Designing a minibinder against a phage integrase domain

The target is a phage integrase N-terminal SAM-like domain-containing protein from Moorellaceae.

Target sequence: MTGIERNLVIQFEKIAKHVRENSFQSRKRYRWIFIQFLKFVAITYRLQNIKNLAEKHVIAYVTKLIDENKAQSTILSHLSVIRFYFTKIGLPEIAPNQEIFTMSKTLTKK

Starting minibinder: MEEERAEKIRRLREKLEEGERKLDENSGESDVGSLIFRVIMLYLSSDDGSDEENEELWRRLRRLWRRYERRFRRR

Folding the sequences together gives this model.
């Protein structure tokens, strides 16, 4: 693990150790997922400060997962985790999830 | 089902073209970035048939993203 990667992960872990939502097993899984995202951003953008995480880093990560042919459910799970920790870190909310699809579904409003 | 898929693909193509126009017009970074992310989310929800049209749409979307990165890379 490079120094840049380690630096971001350490910053995240200082915040994450105070996050008490979810079961212990779920927190381990979520932290692992977010650390994968952090490692990617550290290498790709040379990001030094976790507070500089932004929507564009999330987009880049998602495009990487699509290029790697990951299952849709896997990508959505990673996005859910990223959104969760963006909130805990105090970062701006990333793009709304389903607003774009509403037009195709408004014909069958319940 | 096939009509719903066709509408999704038409919607996706329209949004791709909107993104391309916004980059041509020098629209703001946040506005274009949010649009690109929404297009990616729409792509992810599309039917997973590995047909030629889906692959072309992904390549075009990826190229749009690369244009965005080049425009808004801060130094």
């Amino acid at each position: 693990m490079t120094g840049i990667e380690r630096n971001l992960v350490i910053q995240f872990e200082k915040i994450a150790k105070h996050v008490r939502e979810n079961s212990f097993q779920s927190r381990k899984r979520y932290r692992w997922i977010f650390i994968q995202f952090l490692k990617f951003v550290a290498i790709t953008y040379r990001l030094q400060n976790i507070k500089n995480l932004a929507e564009k880093h999330v987009i880049a990560y998602v495009t990487k997962l699509i290029d790697e042919n990951k299952a849709q459910s896997t990508i959505l799970s990673h996005l859910s985790v990223i959104r969760f920790y963006f909130t805990k870190i105090g970062l701006p909310e990333i793009a709304p999830n389903q607003e774009i699809f509403t037009m195709s579904k408004t014909l069958t409003k319940k | 089902m096939e009509e719903e898929r066709a509408e999704k693909i038409r919607r996706l193509r329209e949004k791709l073209e909107e993104g391309e126009r916004k980059l041509d017009e020098n629209s703001g970074e946040s506005d274009v970035g949010s649009l690109i992310f929404r297009v990616i989310m729409l792509y992810l929800s599309s039917d997973d048939g590995s047909d030629e049209e889906n692959e072309e749409l992904w390549r075009r979307l990826r190229r749009l993203w690369r244009r965005y990165e080049r425009r808004f890379r801060r130094r």

All structures and effects here come from computation, and none has been measured by experiment.

The F37->L + L44->N design has far lower predicted affinity than the starting binder, our first baseline. In the binder's second helix, F37 lies against target E55, V58, I59, L79 and I94, while L44 meets target I66 and I75 and makes a backbone hydrogen bond to Q72. The variant cannot be placed reliably on the target. Shrinking one hydrophobic side chain and making the other polar probably weakens both footholds, though their shares cannot be separated.

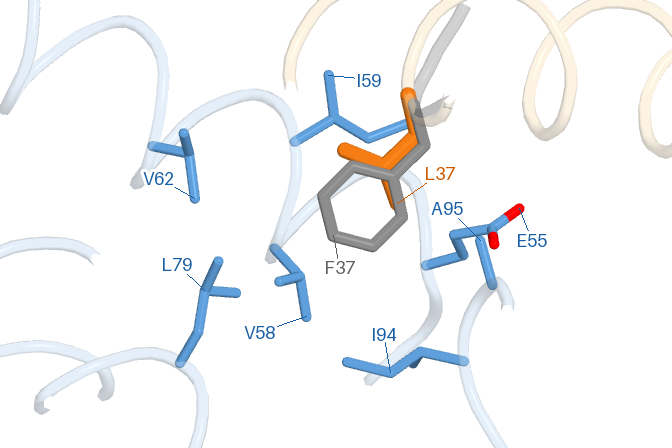
F37->L is overlaid on the earlier pose near target I59, L79 and I94, with the old side chain gray, the new one orange and target residues blue. Only one of the repeated predictions is pictured each time, with dashes for its possible hydrogen bonds; the discussion ignores those that don't recur across predictions.

Next comes I36->L + F37->D + I40->V + L44->P, probably a much worse binder. No dependable pose emerges. Binder I36 and I40 only graze the target, around I59, so the likelier culprits are the other replacements: aspartate brings charge into the mostly nonpolar site of F37, and proline at 44 can distort the helix.

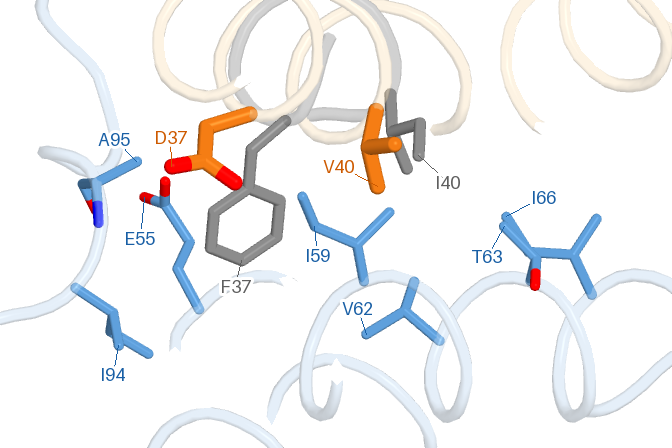
F37->D and I40->V are overlaid on the earlier pose near target E55, I59, V62 and I66.

For L44->Y + R62->H, the computed verdict is a severely impaired binder, again without a settled pose. Tyrosine may be too bulky for the space by target I66 and I75. Histidine, shorter than arginine and mostly uncharged, is unlikely to keep the salt bridge that R62, in the binder's third helix, makes with target D67.

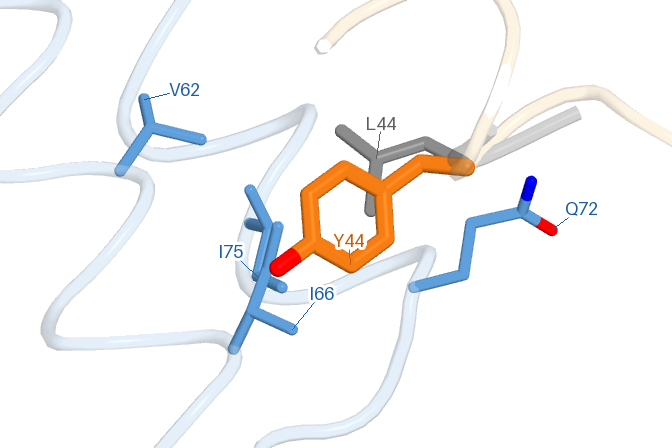
L44->Y is overlaid on the earlier pose beside target I66, Q72 and I75.

There is reason to expect that R11->L + Y43->W makes binding stronger. In the binder's first helix, R11 has no lasting contact, whereas leucine reaches target M103, a suitably nonpolar partner. Tryptophan at 43 keeps the tyrosine's contact with target I66 while offering a larger ring, and binder E29 gains a salt bridge to target K56. Either replacement could be responsible, and both enter the baseline.

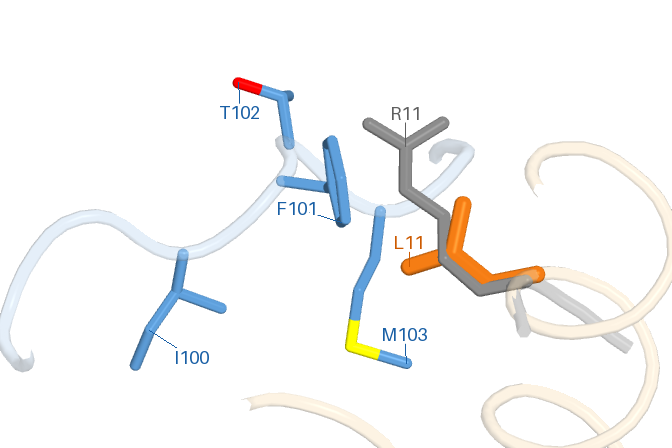
R11->L is shown with target I100, F101, T102 and M103.

With D47->K, predicted affinity increases. The aspartate, in a binder loop, just brushes target Q72, and the lysine finds no regular partner. Binder L44 now rests on target Q72 instead of I66, and binder R62 loses its packing against target D67. These contacts do not explain the gain, but K47 is carried forward.

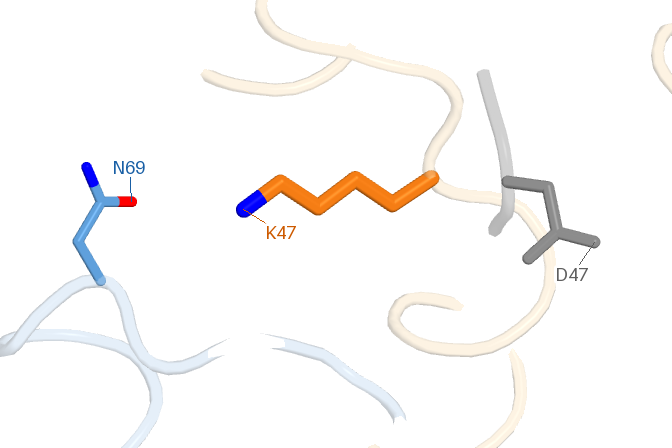
D47->K is shown near target N69, with the old binder overlaid on the new pose.

W43->M + W65->N is probably a far worse binder, and its position on the target is uncertain. Binder W43 touches target I66, and W65, in the third helix, spreads across target K56, I59, A60 and T63. A small polar asparagine could hardly cover that surface, although the loss of the ring at 43 may also matter.

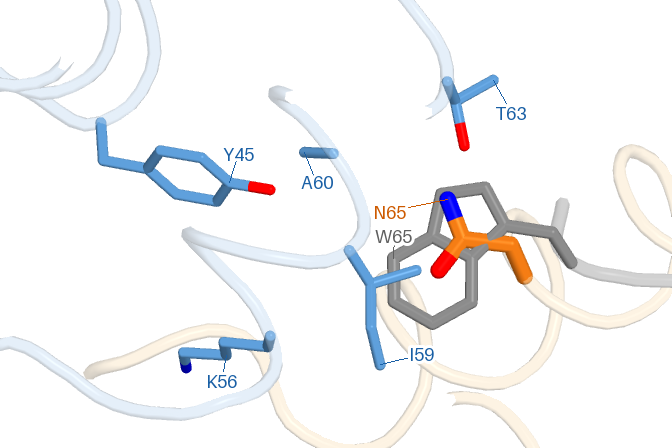
W65->N is shown with target Y45, K56, I59, A60 and T63.

On F37->M + W65->L, the prediction is an impaired binder. Methionine keeps much of the phenylalanine's site, including target I59 and L79, but leucine retains only target T63 from the tryptophan's patch. The pose shifts: binder I36 and I40 move onto target I59 and V62, while binder W43 leaves target I66. The new contacts apparently do not make up for those lost.

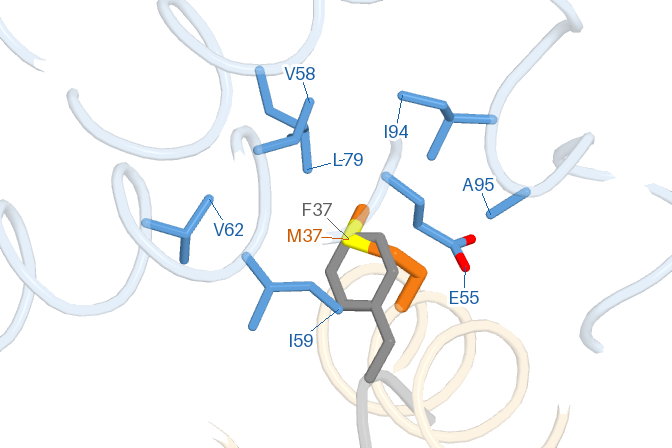
F37->M is shown among target E55, V58, I59, L79 and I94.

We can expect E7->K + F37->Y + R38->Y + L42->F to make binding much weaker. Position 7 stays marginal, near target L107. Binder Y38 trades target P96 for I100 and M103, and F42 newly reaches target S104 and L107. However, Y37 loses target E55, V58 and L79, perhaps because its hydroxyl fits poorly there. No single replacement can be blamed, but additional contacts clearly do not guarantee a better prediction.

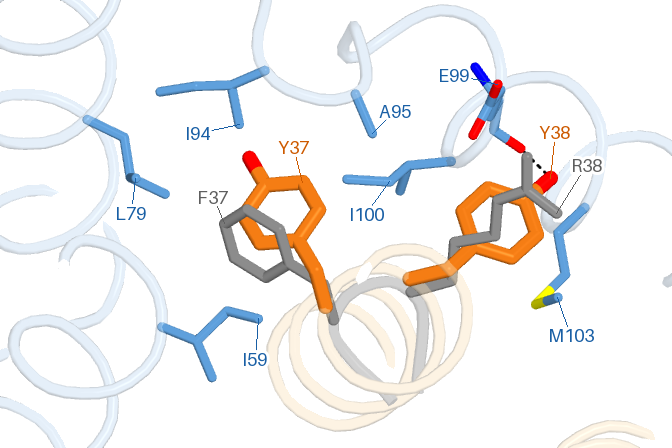
F37->Y and R38->Y are shown with target I59, L79, I94, I100 and M103.

The modelled affinity of I40->Y + L44->N falls sharply, and no trustworthy pose remains. Binder I40 sits lightly against target I59, V62, T63 and I66, where a tyrosine might crowd the interface. Asparagine at 44 again removes the leucine that meets target Q72 and I75.

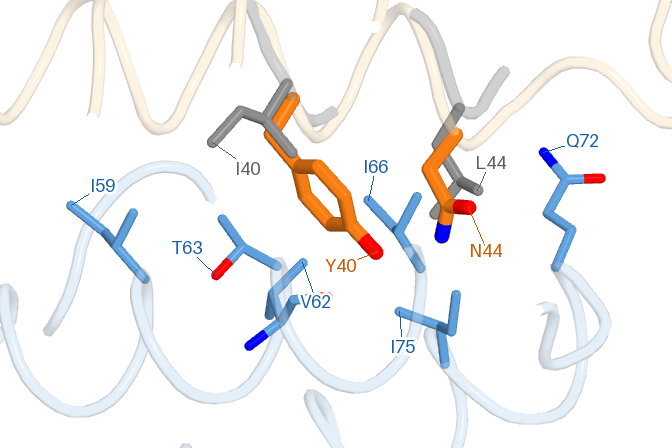
I40->Y and L44->N are overlaid on the earlier pose near target V62, I66, Q72 and I75.

R38->I + W58->F is likely to bind far less well, with no clear placement on the target. Binder R38 leans on target P96, which a shorter isoleucine may not reach. W58, in the binder's third helix, covers target T63 and I66 and hydrogen-bonds to D67. Phenylalanine remains aromatic but lacks the ring NH that can donate such a bond, one plausible contribution to the drop.

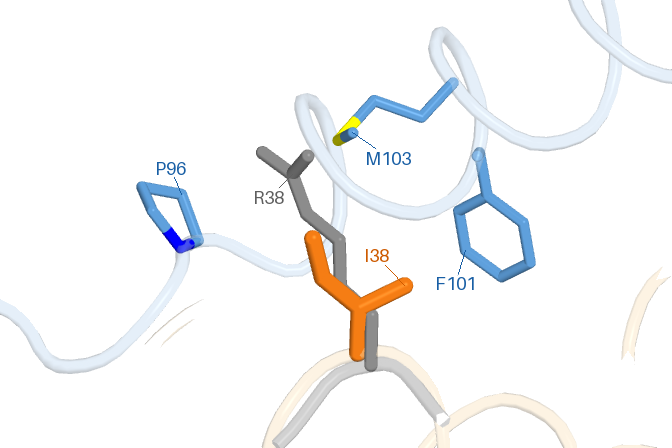
R38->I is shown near target P96, F101 and M103.

For E4->R + K8->I + R74->G + R75->N, the computed verdict is an improved binder. None of the original residues, near the binder's two ends, holds a persistent contact. Now R4 lies against target T108, I8 skims target L107, and N75 makes a backbone hydrogen bond to target K56, while G74 stays free. Binder F72 and S34 also gain backbone hydrogen bonds, to target K56 and E55 respectively. Extending the interface at its edges may be what helps, and the whole set joins the baseline.

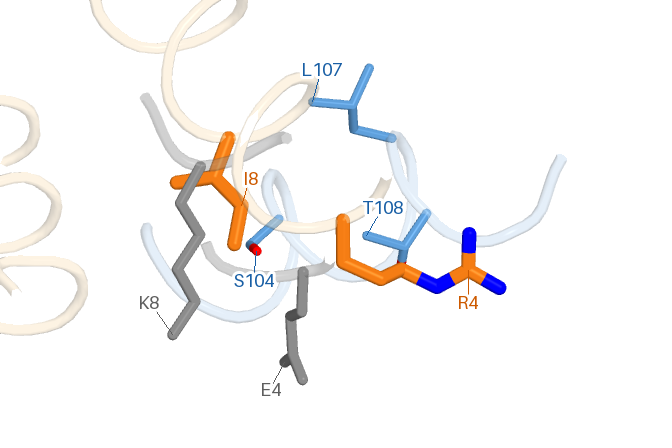
K8->I and E4->R are shown beside target S104, L107 and T108.

There is reason to expect that L44->G makes binding far weaker. This replacement stands alone, so the loss of a credible pose can be assigned to position 44. Glycine leaves no side chain to lie against target Q72 and I75, and its flexibility may also loosen the helix.

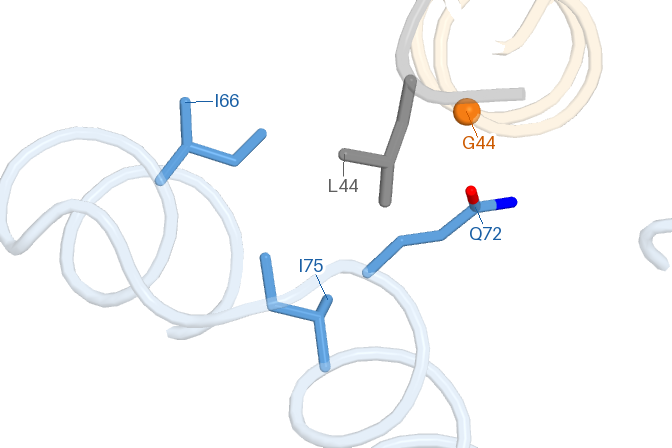
L44->G is overlaid on the earlier pose beside target I66, Q72 and I75.

With W65->L alone, predicted affinity drops steeply. Tryptophan covers target K56, I59 and A60, but leucine makes only glancing contacts with target I59, V62, T63 and I66. The binder shifts, bringing its I36 and I40 against the target while losing the E29 salt bridge and the S34 hydrogen bond. Hydrophobicity seems insufficient here, and the broad ring probably helps hold the whole binder in register.

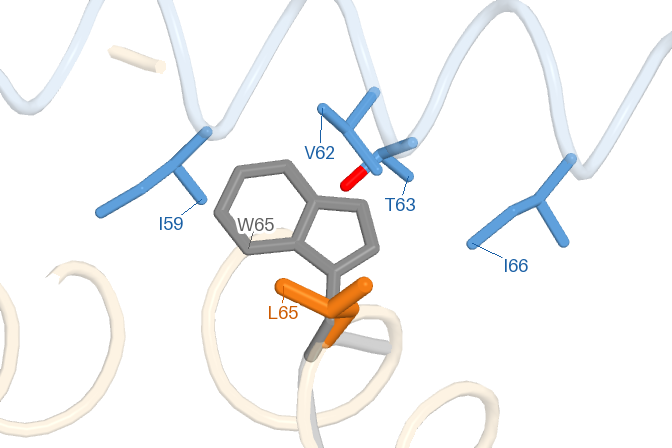
W65->L is shown with target I59, V62, T63 and I66, with the old binder overlaid on the new pose.

W65->L + F72->H is probably a much worse binder too. Leucine rests only on target T63, and histidine at 72 stays faintly in touch with target K56 without the backbone hydrogen bond. The pose moves again, and binder M41 leaves target L79. Since W65->L is costly by itself, this says little about histidine beyond its offering no rescue.

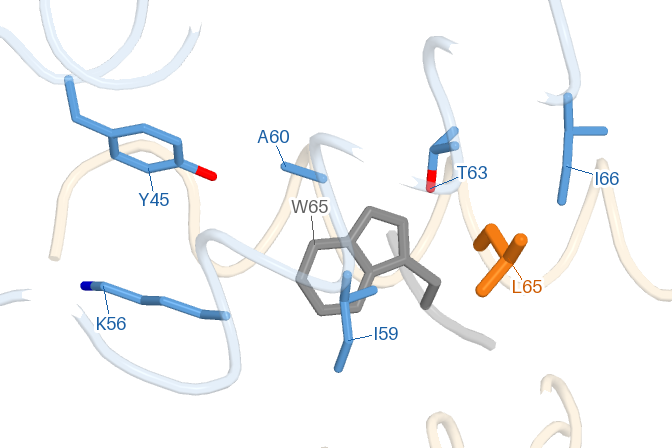
W65->L is shown with target K56, I59, A60 and T63.

The prediction for F37->M + S45->A is an impaired binder. Methionine reaches the same target residues as phenylalanine, and binder position 45 goes from grazing target Q72 to touching S104. Elsewhere, binder L11 loses target M103, and binder R38 moves from target I100 to P96. A flexible chain may fill the site at 37 less snugly than a ring, but neither design containing M37 isolates that effect.

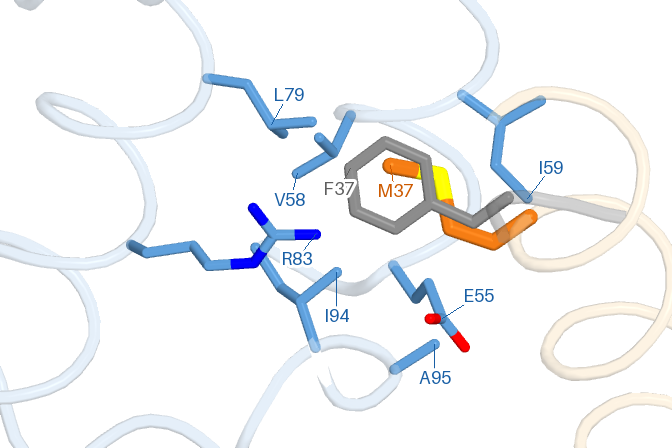
F37->M is shown among target E55, I59, L79, I94 and A95.

We can expect I8->T to leave binding about the same. The isoleucine only skims target L107, and threonine has no stable contact. This suggests that I8 contributes little to the earlier joint gain. The baseline keeps isoleucine.

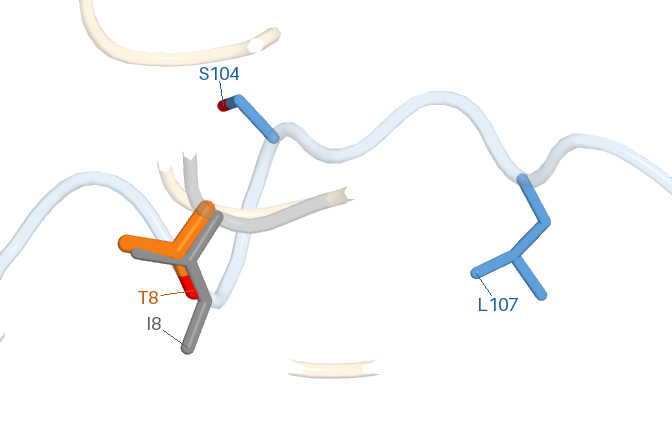
I8->T is shown near target S104 and L107.

Under L44->S, predicted affinity decreases greatly, and the pose is again unresolved. Serine is small and polar, a poor substitute for leucine against target I75 and Q72. Together with the glycine result, this suggests that the site needs a nonpolar side chain of some size.

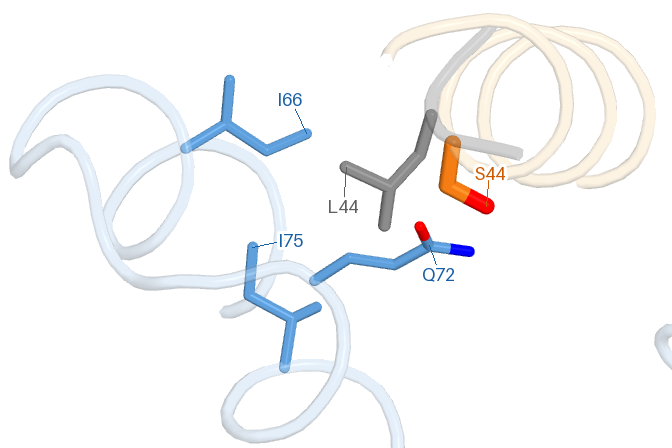
L44->S is overlaid on the earlier pose beside target I66, Q72 and I75.

The best design overall carries E4->R + K8->I + R11->L + Y43->W + D47->K + R74->G + R75->N. It is predicted to bind far better than the starting binder, with a confidently modelled interface.

Final sequence: MEERRAEIIRLLREKLEEGERKLDENSGESDVGSLIFRVIMLWLSSKDGSDEENEELWRRLRRLWRRYERRFRGN

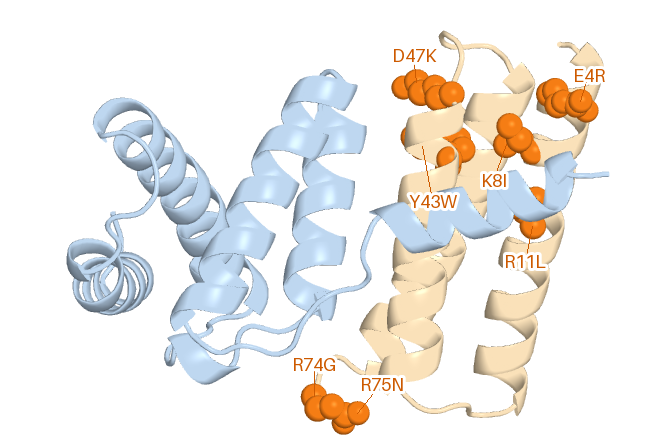
The final complex is shown with the target pale blue, the binder pale orange and the side chains that differ from the start as orange spheres.

The predictions favor keeping the binder's core intact. The firmest evidence is for leucine at 44, against target Q72 and I75, and tryptophan at 65, across target K56, I59 and A60. Combined replacements also support phenylalanine at 37, by target I59, L79 and I94, tryptophan at 58, by target T63, I66 and D67, and arginine at 62, paired with target D67. Avoid small or polar residues at 44 and a smaller side chain at 65, and be wary of charge or a hydroxyl at 37.

Predicted gains come from around that core. The favored combinations place leucine at 11 near target M103, tryptophan at 43 near target I66, arginine at 4 near target T108 and asparagine at 75 near target K56. Lysine is preferred to aspartate at binder position 47, for reasons the contacts leave open, while position 8 accepts either isoleucine or threonine.